# Side-chain swaps in a nanobody against an ascorbate-specific EIIA protein

The target is the ascorbate-specific PTS system EIIA component from Lactobacillaceae.

Target sequence: MSDTLEITPQEIQLNATASNWEDAIKVASKPLVDSNRITDAYVNNMIESVKKLGPYIVIAPGLALGHARPSEAVKETSFAITTFQNGIKFGNKDNDPVDLVVILASTSDTAHLSLLQKIVTFLNDSKNLDTLRGATTHADAVLIANKINGGNQHESS

Starting nanobody, numbered sequentially along the chain: EVQLVESGGGLVQPGGSLRLSCAASGYFFSLQPMGWYRQAPGKGREFVAAIYGPSITKYADSVKGRFTISRDNSKNTVYLQMNSLRAEDTAVYYCAATLYLDDRFDYWGQGTQVTVSS

Predicted complex (target, then binder):
Amino acid sequence: MSDTLEITPQEIQLNATASNWEDAIKVASKPLVDSNRITDAYVNNMIESVKKLGPYIVIAPGLALGHARPSEAVKETSFAITTFQNGIKFGNKDNDPVDLVVILASTSDTAHLSLLQKIVTFLNDSKNLDTLRGATTHADAVLIANKINGGNQHESS
Amino acid sequence: EVQLVESGGGLVQPGGSLRLSCAASGYFFSLQPMGWYRQAPGKGREFVAAIYGPSITKYADSVKGRFTISRDNSKNTVYLQMNSLRAEDTAVYYCAATLYLDDRFDYWGQGTQVTVSS
């Protein structure tokens, strides 16, 4: 069975809350933990890497890409998207506060690169960012999932 | 796939300077931890410097204050500015990269020779 780099509304959380950056990573990971695509060990790996190396996962204003190395703690290549009601300080002077956390989990380097490319392409479009940050309903999550799975192609005029 | 190409090595006198470059290809260069290692003849690879994200840097004690690692994301390039060079800095210098949030470097360049000799 080939890996599918698709997302469903169940992996999209809108207007979540978190008490700090560690909690934000835990909250953002919950859809993948609950569906047994990753374990709590993967969540801890991400947190420990940020503690050791600093908050370089905050790659753009308000955006963090949480990830760690493939291991037995990743059962299936997957990703989750979470928006937060308020900004969360990760300690990144240039890009804090964070209101959007994407969790990436990969079973291989090839899958990781493919997943990164898909997410970066989607998020590099400011219309997609605005849609995510303004989204509040399950119907919004369905539309976002469809857009990610279909890429950024527009209908021909 | 990640590919790393070093340049800028050469022969230099003690006290001199060299600037090494490492051109990388791949996505998320600005996230990608990158570093420099060196290997003198008959010795193991030794950590020199690393950069994590845009500005978090680490250095081996033997090079602190003399070497500076930096990156230019617009050129997908990491630099090692080496000042006050000493004979003990003579080595093949390797650029290294990883795709993840850790300090295990899995991707390596071919290396560039630095020779410090009077």

All structures and outcomes here are computed predictions, and none has been checked by experiment.

## Round 1: L to Y at position 99

In the binder's CDR3 loop, L99 rests against target D109 and L113 and makes a backbone hydrogen bond to H112. With tyrosine in its place, the design is predicted to bind better and becomes the current lead.

Y99 keeps the contacts with target H112 and L113. Elsewhere, binder F28 leaves target L116 and V120, binder F29 takes over at L116, and binder D103 meets target L53. The larger ring may seat the loops more favorably, though no single contact accounts for the gain.

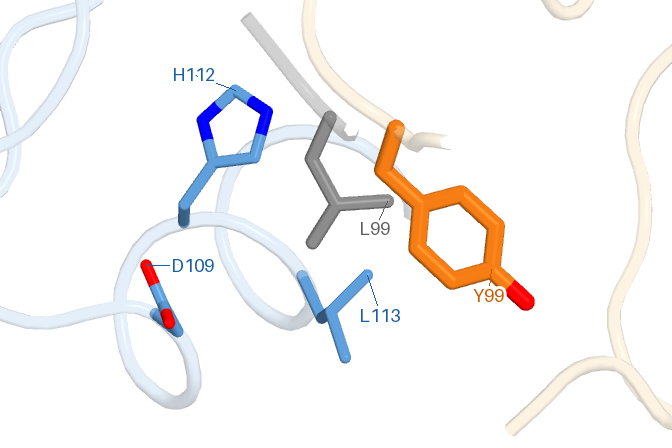
L to Y at position 99, with the old side chain in gray, the new one in orange, and target D109, H112 and L113 in blue. Here and below, any dashes link polar atoms that lie close in one sampled model; a bond that most other predictions lack is treated as absent in the text.

## Round 2: T to W at position 98

The binder's T98, which hydrogen bonds to target R69, becomes tryptophan. Predicted binding is far worse than for the current lead, and the swap is dropped.

The variant cannot be placed reliably on the target, so its contacts are unknown. Tryptophan lacks threonine's hydroxyl and is probably too bulky for the space beside R69.

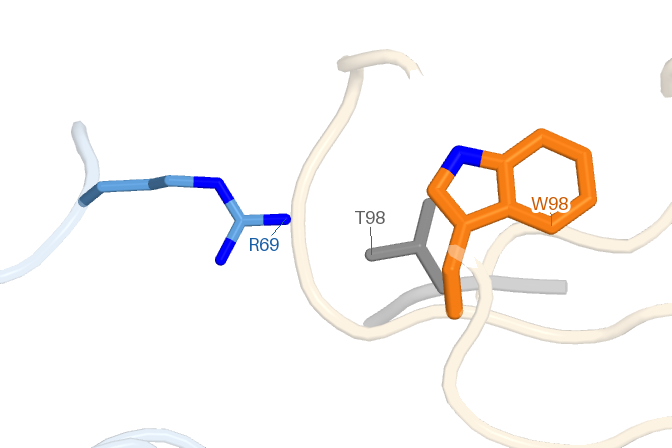
T to W at position 98, beside target R69.

## Round 3: Y to S at position 100

Binder Y100, also in CDR3, lies against target A68, R69, P70, D109 and H112, and hydrogen bonds to D109. A design with serine here is predicted to bind far worse, so Y100 stays.

No dependable arrangement of the complex emerges. Serine retains a hydroxyl, but it is probably too short to span the surface that the ring covers.

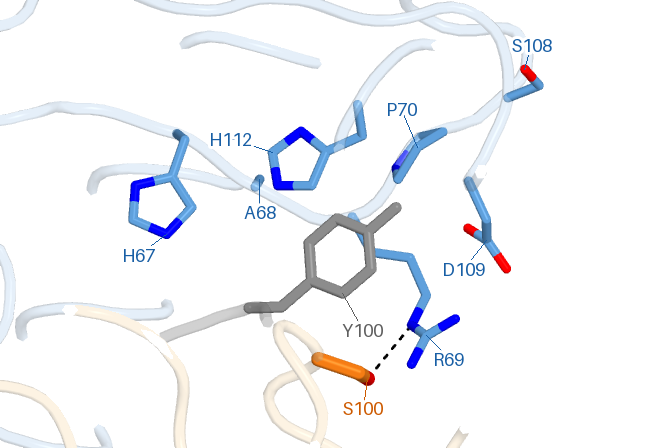
Y to S at position 100, with target A68, R69, P70, D109 and H112.

## Round 4: Y to N at position 100

Asparagine now replaces the same tyrosine, which bridges the target's A68 to P70 loop and the helix carrying D109 and H112. This variant is also predicted to bind much worse and is set aside.

Its position on the target is uncertain. An amide can form hydrogen bonds, but it likely cannot stand in for a broad aromatic face.

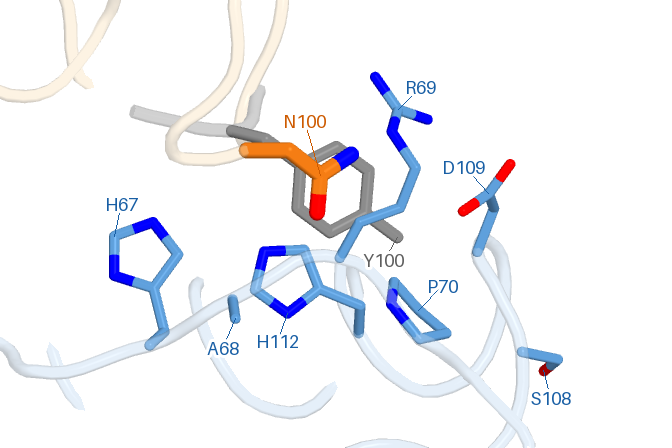
Y to N at position 100, near target R69, P70, D109 and H112.

## Round 5: Y to R at position 100

This swap puts arginine where binder Y100 touches both the acidic D109 and the basic R69 of the target. Modelled binding falls sharply, and the current lead stands.

There is no trustworthy structure to inspect. Arginine could in principle pair with D109, but it would also bring positive charge toward R69, and its flexible chain may fill the site poorly.

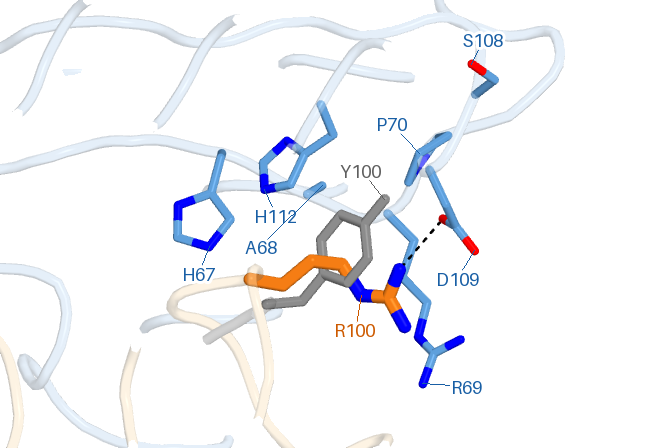
Y to R at position 100, shown with target R69, D109 and H112.

## Round 6: Y to E at position 100

Glutamate brings the opposite charge to the tyrosine's place between target R69 and D109. The design is predicted to bind far worse and is not kept.

Again the binder finds no convincing placement. Repulsion from D109 may contribute, but the poor showing of both charges points to the missing ring as the shared problem.

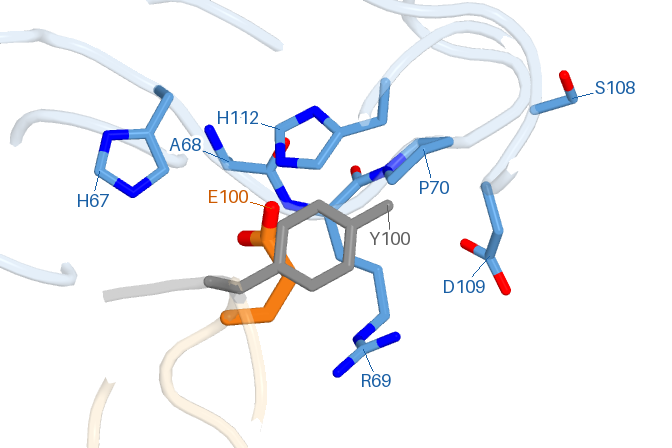
Y to E at position 100, among target R69, P70, S108 and D109.

## Round 7: Y to V at position 100

Valine, small and hydrophobic, replaces the tyrosine that packs against target P70 and its neighbors and bonds to D109. The prediction is for much worse binding, so tyrosine remains.

The modelled complex is too uncertain to give contacts. Hydrophobicity alone seems insufficient at a site where tyrosine offers reach, a flat surface and a polar tip together.

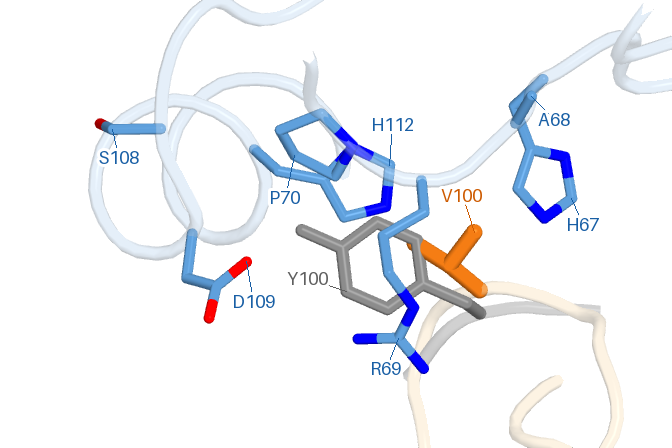
Y to V at position 100, with target A68, P70, D109 and H112.

## Round 8: Y to R at position 99

Binder Y99 leans on target L113 and has a backbone hydrogen bond to H112. With arginine here, the nanobody is predicted to bind far worse, and Y99 is retained.

No reliable binding geometry is found. Leucine and tyrosine both give L113 a nonpolar surface to meet, which a flexible, charged side chain probably does less well.

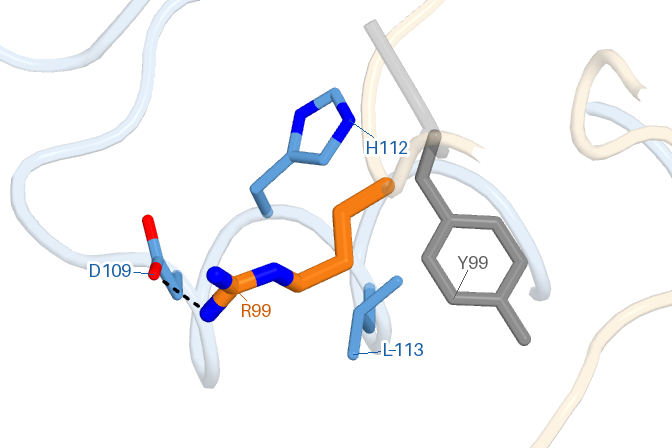
Y to R at position 99, next to target D109, H112 and L113.

## Round 9: L to G at position 101

In CDR3, binder L101 touches target Y56, I57 and H67, with backbone hydrogen bonds to S49 and H67. Glycine removes its side chain altogether. The result is predicted to bind better and becomes the current lead, carrying Y99 and G101.

G101 keeps only the bond to target S49. Binder F28 returns to target L116 and V120 as F29 withdraws, binder Y52 replaces D103 against target L53, and binder Y99 loses its backbone bond to target H112. A smaller residue may let the surrounding loops settle more comfortably, outweighing the local packing it gives up.

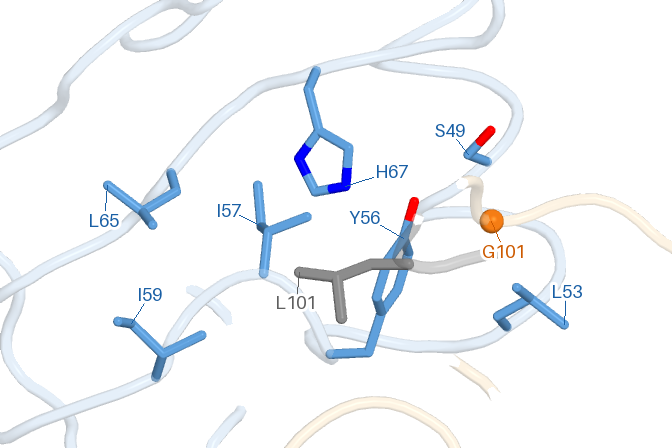
L to G at position 101, with target S49, Y56, I57 and H67.

## Round 10: K to Y at position 58

Binder K58, in CDR2, has no consistent contact with the target at this stage. Swapping it for tyrosine leaves predicted binding about the same, and the current lead keeps lysine.

Y58 lies against target L53 and hydrogen bonds to its backbone. These additions may only repay the cost of displacing water, so a new contact need not be a net gain.

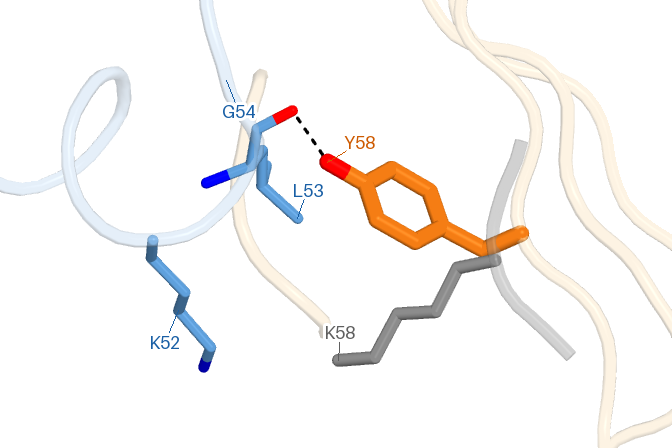
K to Y at position 58, near target K52, L53 and G54.

## Round 11: L to V at position 31 and D to E at position 106

Binder L31, in CDR1, touches the target's hydrophobic I59, L65 and L116. Binder D106, in CDR3, forms a salt bridge with target R69 while sitting near the like-charged D109. With both swaps, the design is predicted to bind about as well as the current lead, and neither is adopted.

V31 reaches only I59, while E106 keeps the salt bridge and is no longer close to D109. Lost packing and eased repulsion might cancel, or both might be minor. The pair does not separate these possibilities.

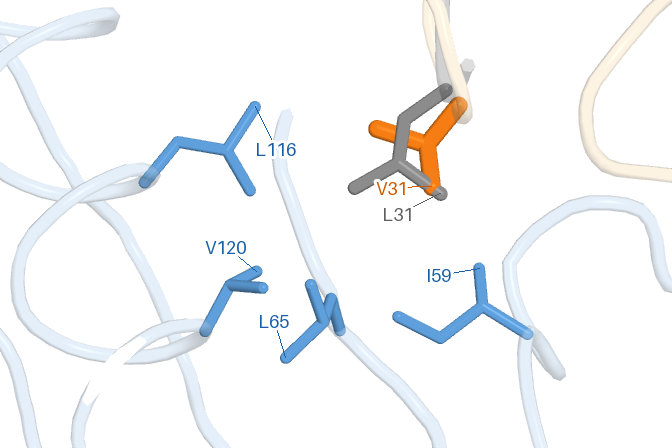
L to V at position 31, with target I59, L65, L116 and V120.

## Round 12: F to T at position 28

The binder's CDR1 residue F28 covers L116 and V120 on a target helix. The threonine variant is predicted to bind worse, so F28 stays.

T28 makes no lasting contact. Binder F29 moves onto target L116, binder D102 packs against target R69, and binder Y99 trades its packing on target D109 and H112 for a backbone bond to H112. A small polar residue probably serves this hydrophobic patch less well, although the CDR3 shifts may also matter.

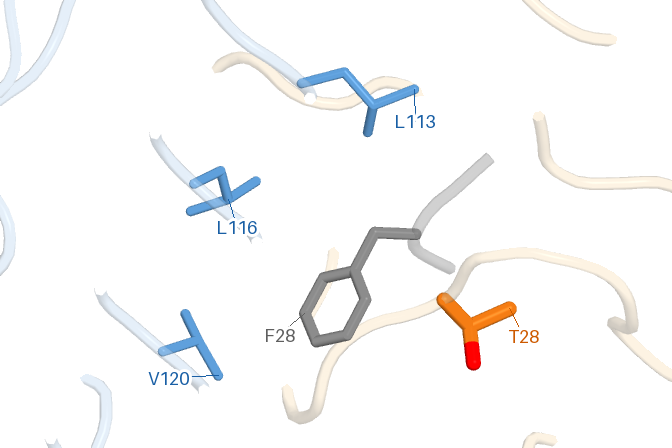
F to T at position 28, beside target L113, L116 and V120.

## Round 13: Y to S at position 100, alongside G101

Serine is tried again, now with glycine next door. In the current lead, binder Y100 still contacts target A68, R69, P70, D109 and H112. Predicted binding is once more far worse, and the swap is discarded.

This time the contacts can be read. S100 touches and hydrogen bonds to target R69 but loses the tyrosine's other partners. Binder D102 gains packing on R69, while binder G101 loses its bond to target S49 and binder F28 leaves target L116. This suggests that the ring helps position the wider interface.

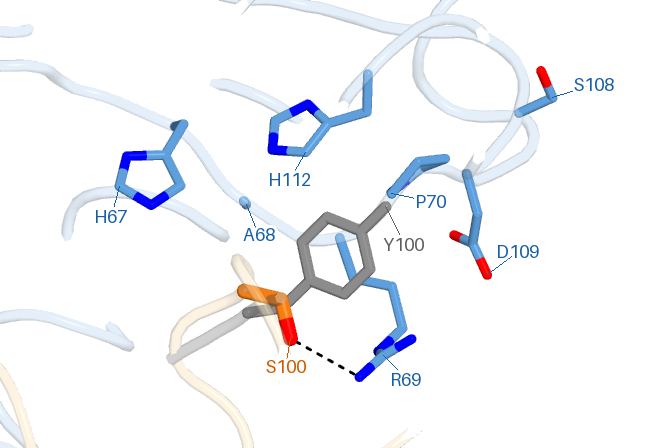
Y to S at position 100, with target A68, R69, P70, D109 and H112.

## Round 14: R to G at position 104

Binder R104, in CDR3, packs against target R69 and makes a backbone hydrogen bond to it, bringing two positive charges close. Glycine here makes little difference to predicted binding, and the current lead is unchanged.

G104 only grazes R69. Binder Y27 gains a hydrogen bond to target Q117, and binder F29 meets target L116 as F28 leaves L116 and V120. Relief from charge repulsion may offset the lost contacts.

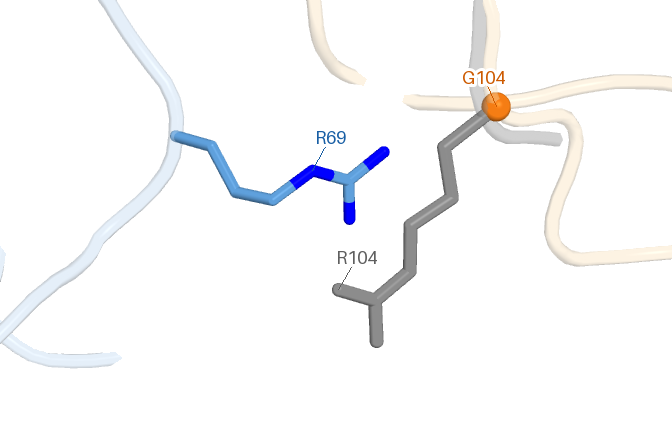
R to G at position 104, next to target R69.

## Round 15: R to H at position 104

Histidine replaces the same arginine alongside target R69. The design is expected to bind about equally well, so R104 remains.

H104 preserves both the packing and the backbone bond without the like-charge pairing. Since arginine, glycine and histidine all fare alike, neither the repulsion nor this side chain's packing seems to count for much.

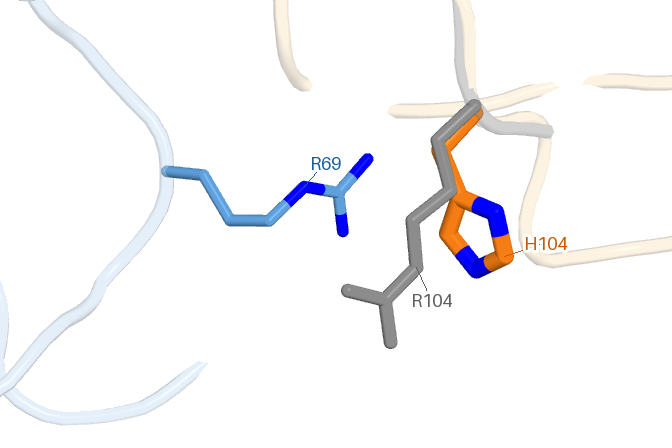
R to H at position 104, next to target R69.

## Round 16: G to L at position 53

Binder G53, in CDR2, makes only glancing contact with target Y56. With leucine there, predicted binding holds level, and the swap is not carried forward.

The new side chain does pack against Y56. Any benefit may be balanced by the loss of glycine's backbone freedom, but the contacts do not settle this.

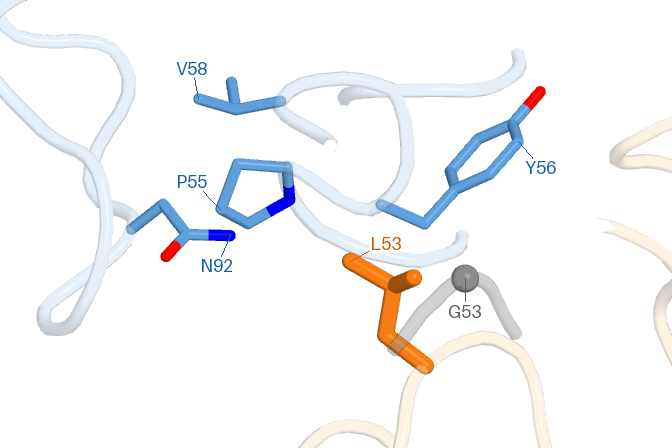
G to L at binder position 53, with target P55, Y56, V58 and N92.

## Round 17: G to A at position 101

Binder G101 holds a backbone hydrogen bond to target S49, and alanine adds a methyl group. The variant is predicted to bind neither better nor worse, leaving glycine in place.

A101 keeps the bond and touches target Y56, while binder F29 takes over target L116 and F28 leaves the L116 and V120 patch. Small size, more than glycine's flexibility, therefore seems to explain the advantage over leucine.

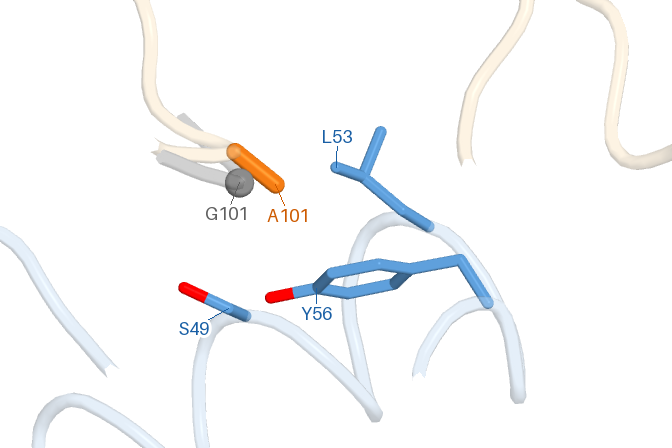
G to A at position 101, near target S49, L53 and Y56.

## Round 18: Y to T at position 27 and P to S at position 54

Binder Y27, in CDR1, rests on target L113, and binder P54, in CDR2, rests on target I59. With both changed to small polar residues, the design is predicted to bind better and becomes the current lead.

T27 only brushes L113, and S54 scarcely reaches target D94, so their own contacts do not explain the gain. Less bulk or a freer backbone might help the loops fit, but neither swap can be credited alone.

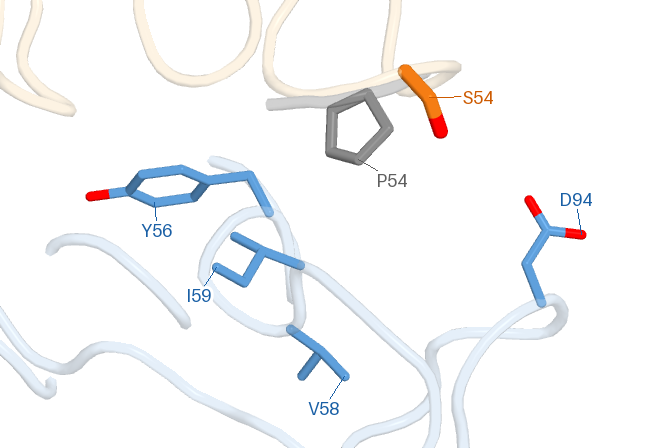
P to S at position 54, with target Y56, V58, I59 and D94.

## The resulting design

The best design comes from round 18 and is predicted to bind far better than the starting nanobody. It carries Y to T at position 27, P to S at position 54, L to Y at position 99 and L to G at position 101.

Final sequence: EVQLVESGGGLVQPGGSLRLSCAASGTFFSLQPMGWYRQAPGKGREFVAAIYGSSITKYADSVKGRFTISRDNSKNTVYLQMNSLRAEDTAVYYCAATYYGDDRFDYWGQGTQVTVSS

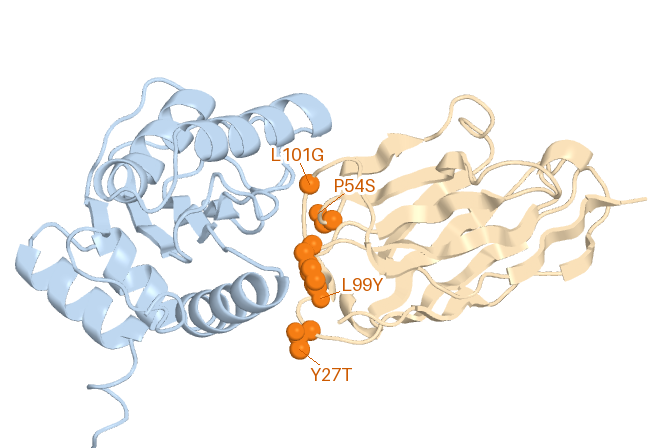
The whole final complex, with the target in pale blue, the binder in pale orange and the side chains that differ from the start as orange spheres.

## What this target wants from a binder

The predictions favor an interface centered on CDR3. Binder position 100 needs tyrosine, among the residues tried, to span the target's A68 to P70 loop and the helix at D109 and H112. Small, polar and charged replacements all fare far worse. Position 99 prefers tyrosine to leucine against target L113, and position 101 prefers glycine or alanine, with a backbone bond to target S49.

In the confidently modelled final complex, target R69 takes a hydrogen bond from binder T98 and salt bridges from binder D102 and D106, while binder D103 pairs with target K52. Acidic residues appear to suit this basic surface, though no round removes their charges.

Hydrophobic side chains cover the flanks, with binder F28 on target L116 and V120, binder L31 on target I59 and L116, and binder Y52 and I56 around target Y56. Phenylalanine is favored over threonine at position 28, even though some variants shift its contacts without penalty. T27 and S54 are favored as a pair.

The predictions argue against tryptophan's bulk at binder position 98, arginine at 99, and loss of the ring at 28 or 100. They are largely indifferent to the swaps tried at 53, 58 and 104, so extra contacts alone are a poor guide to better predicted binding.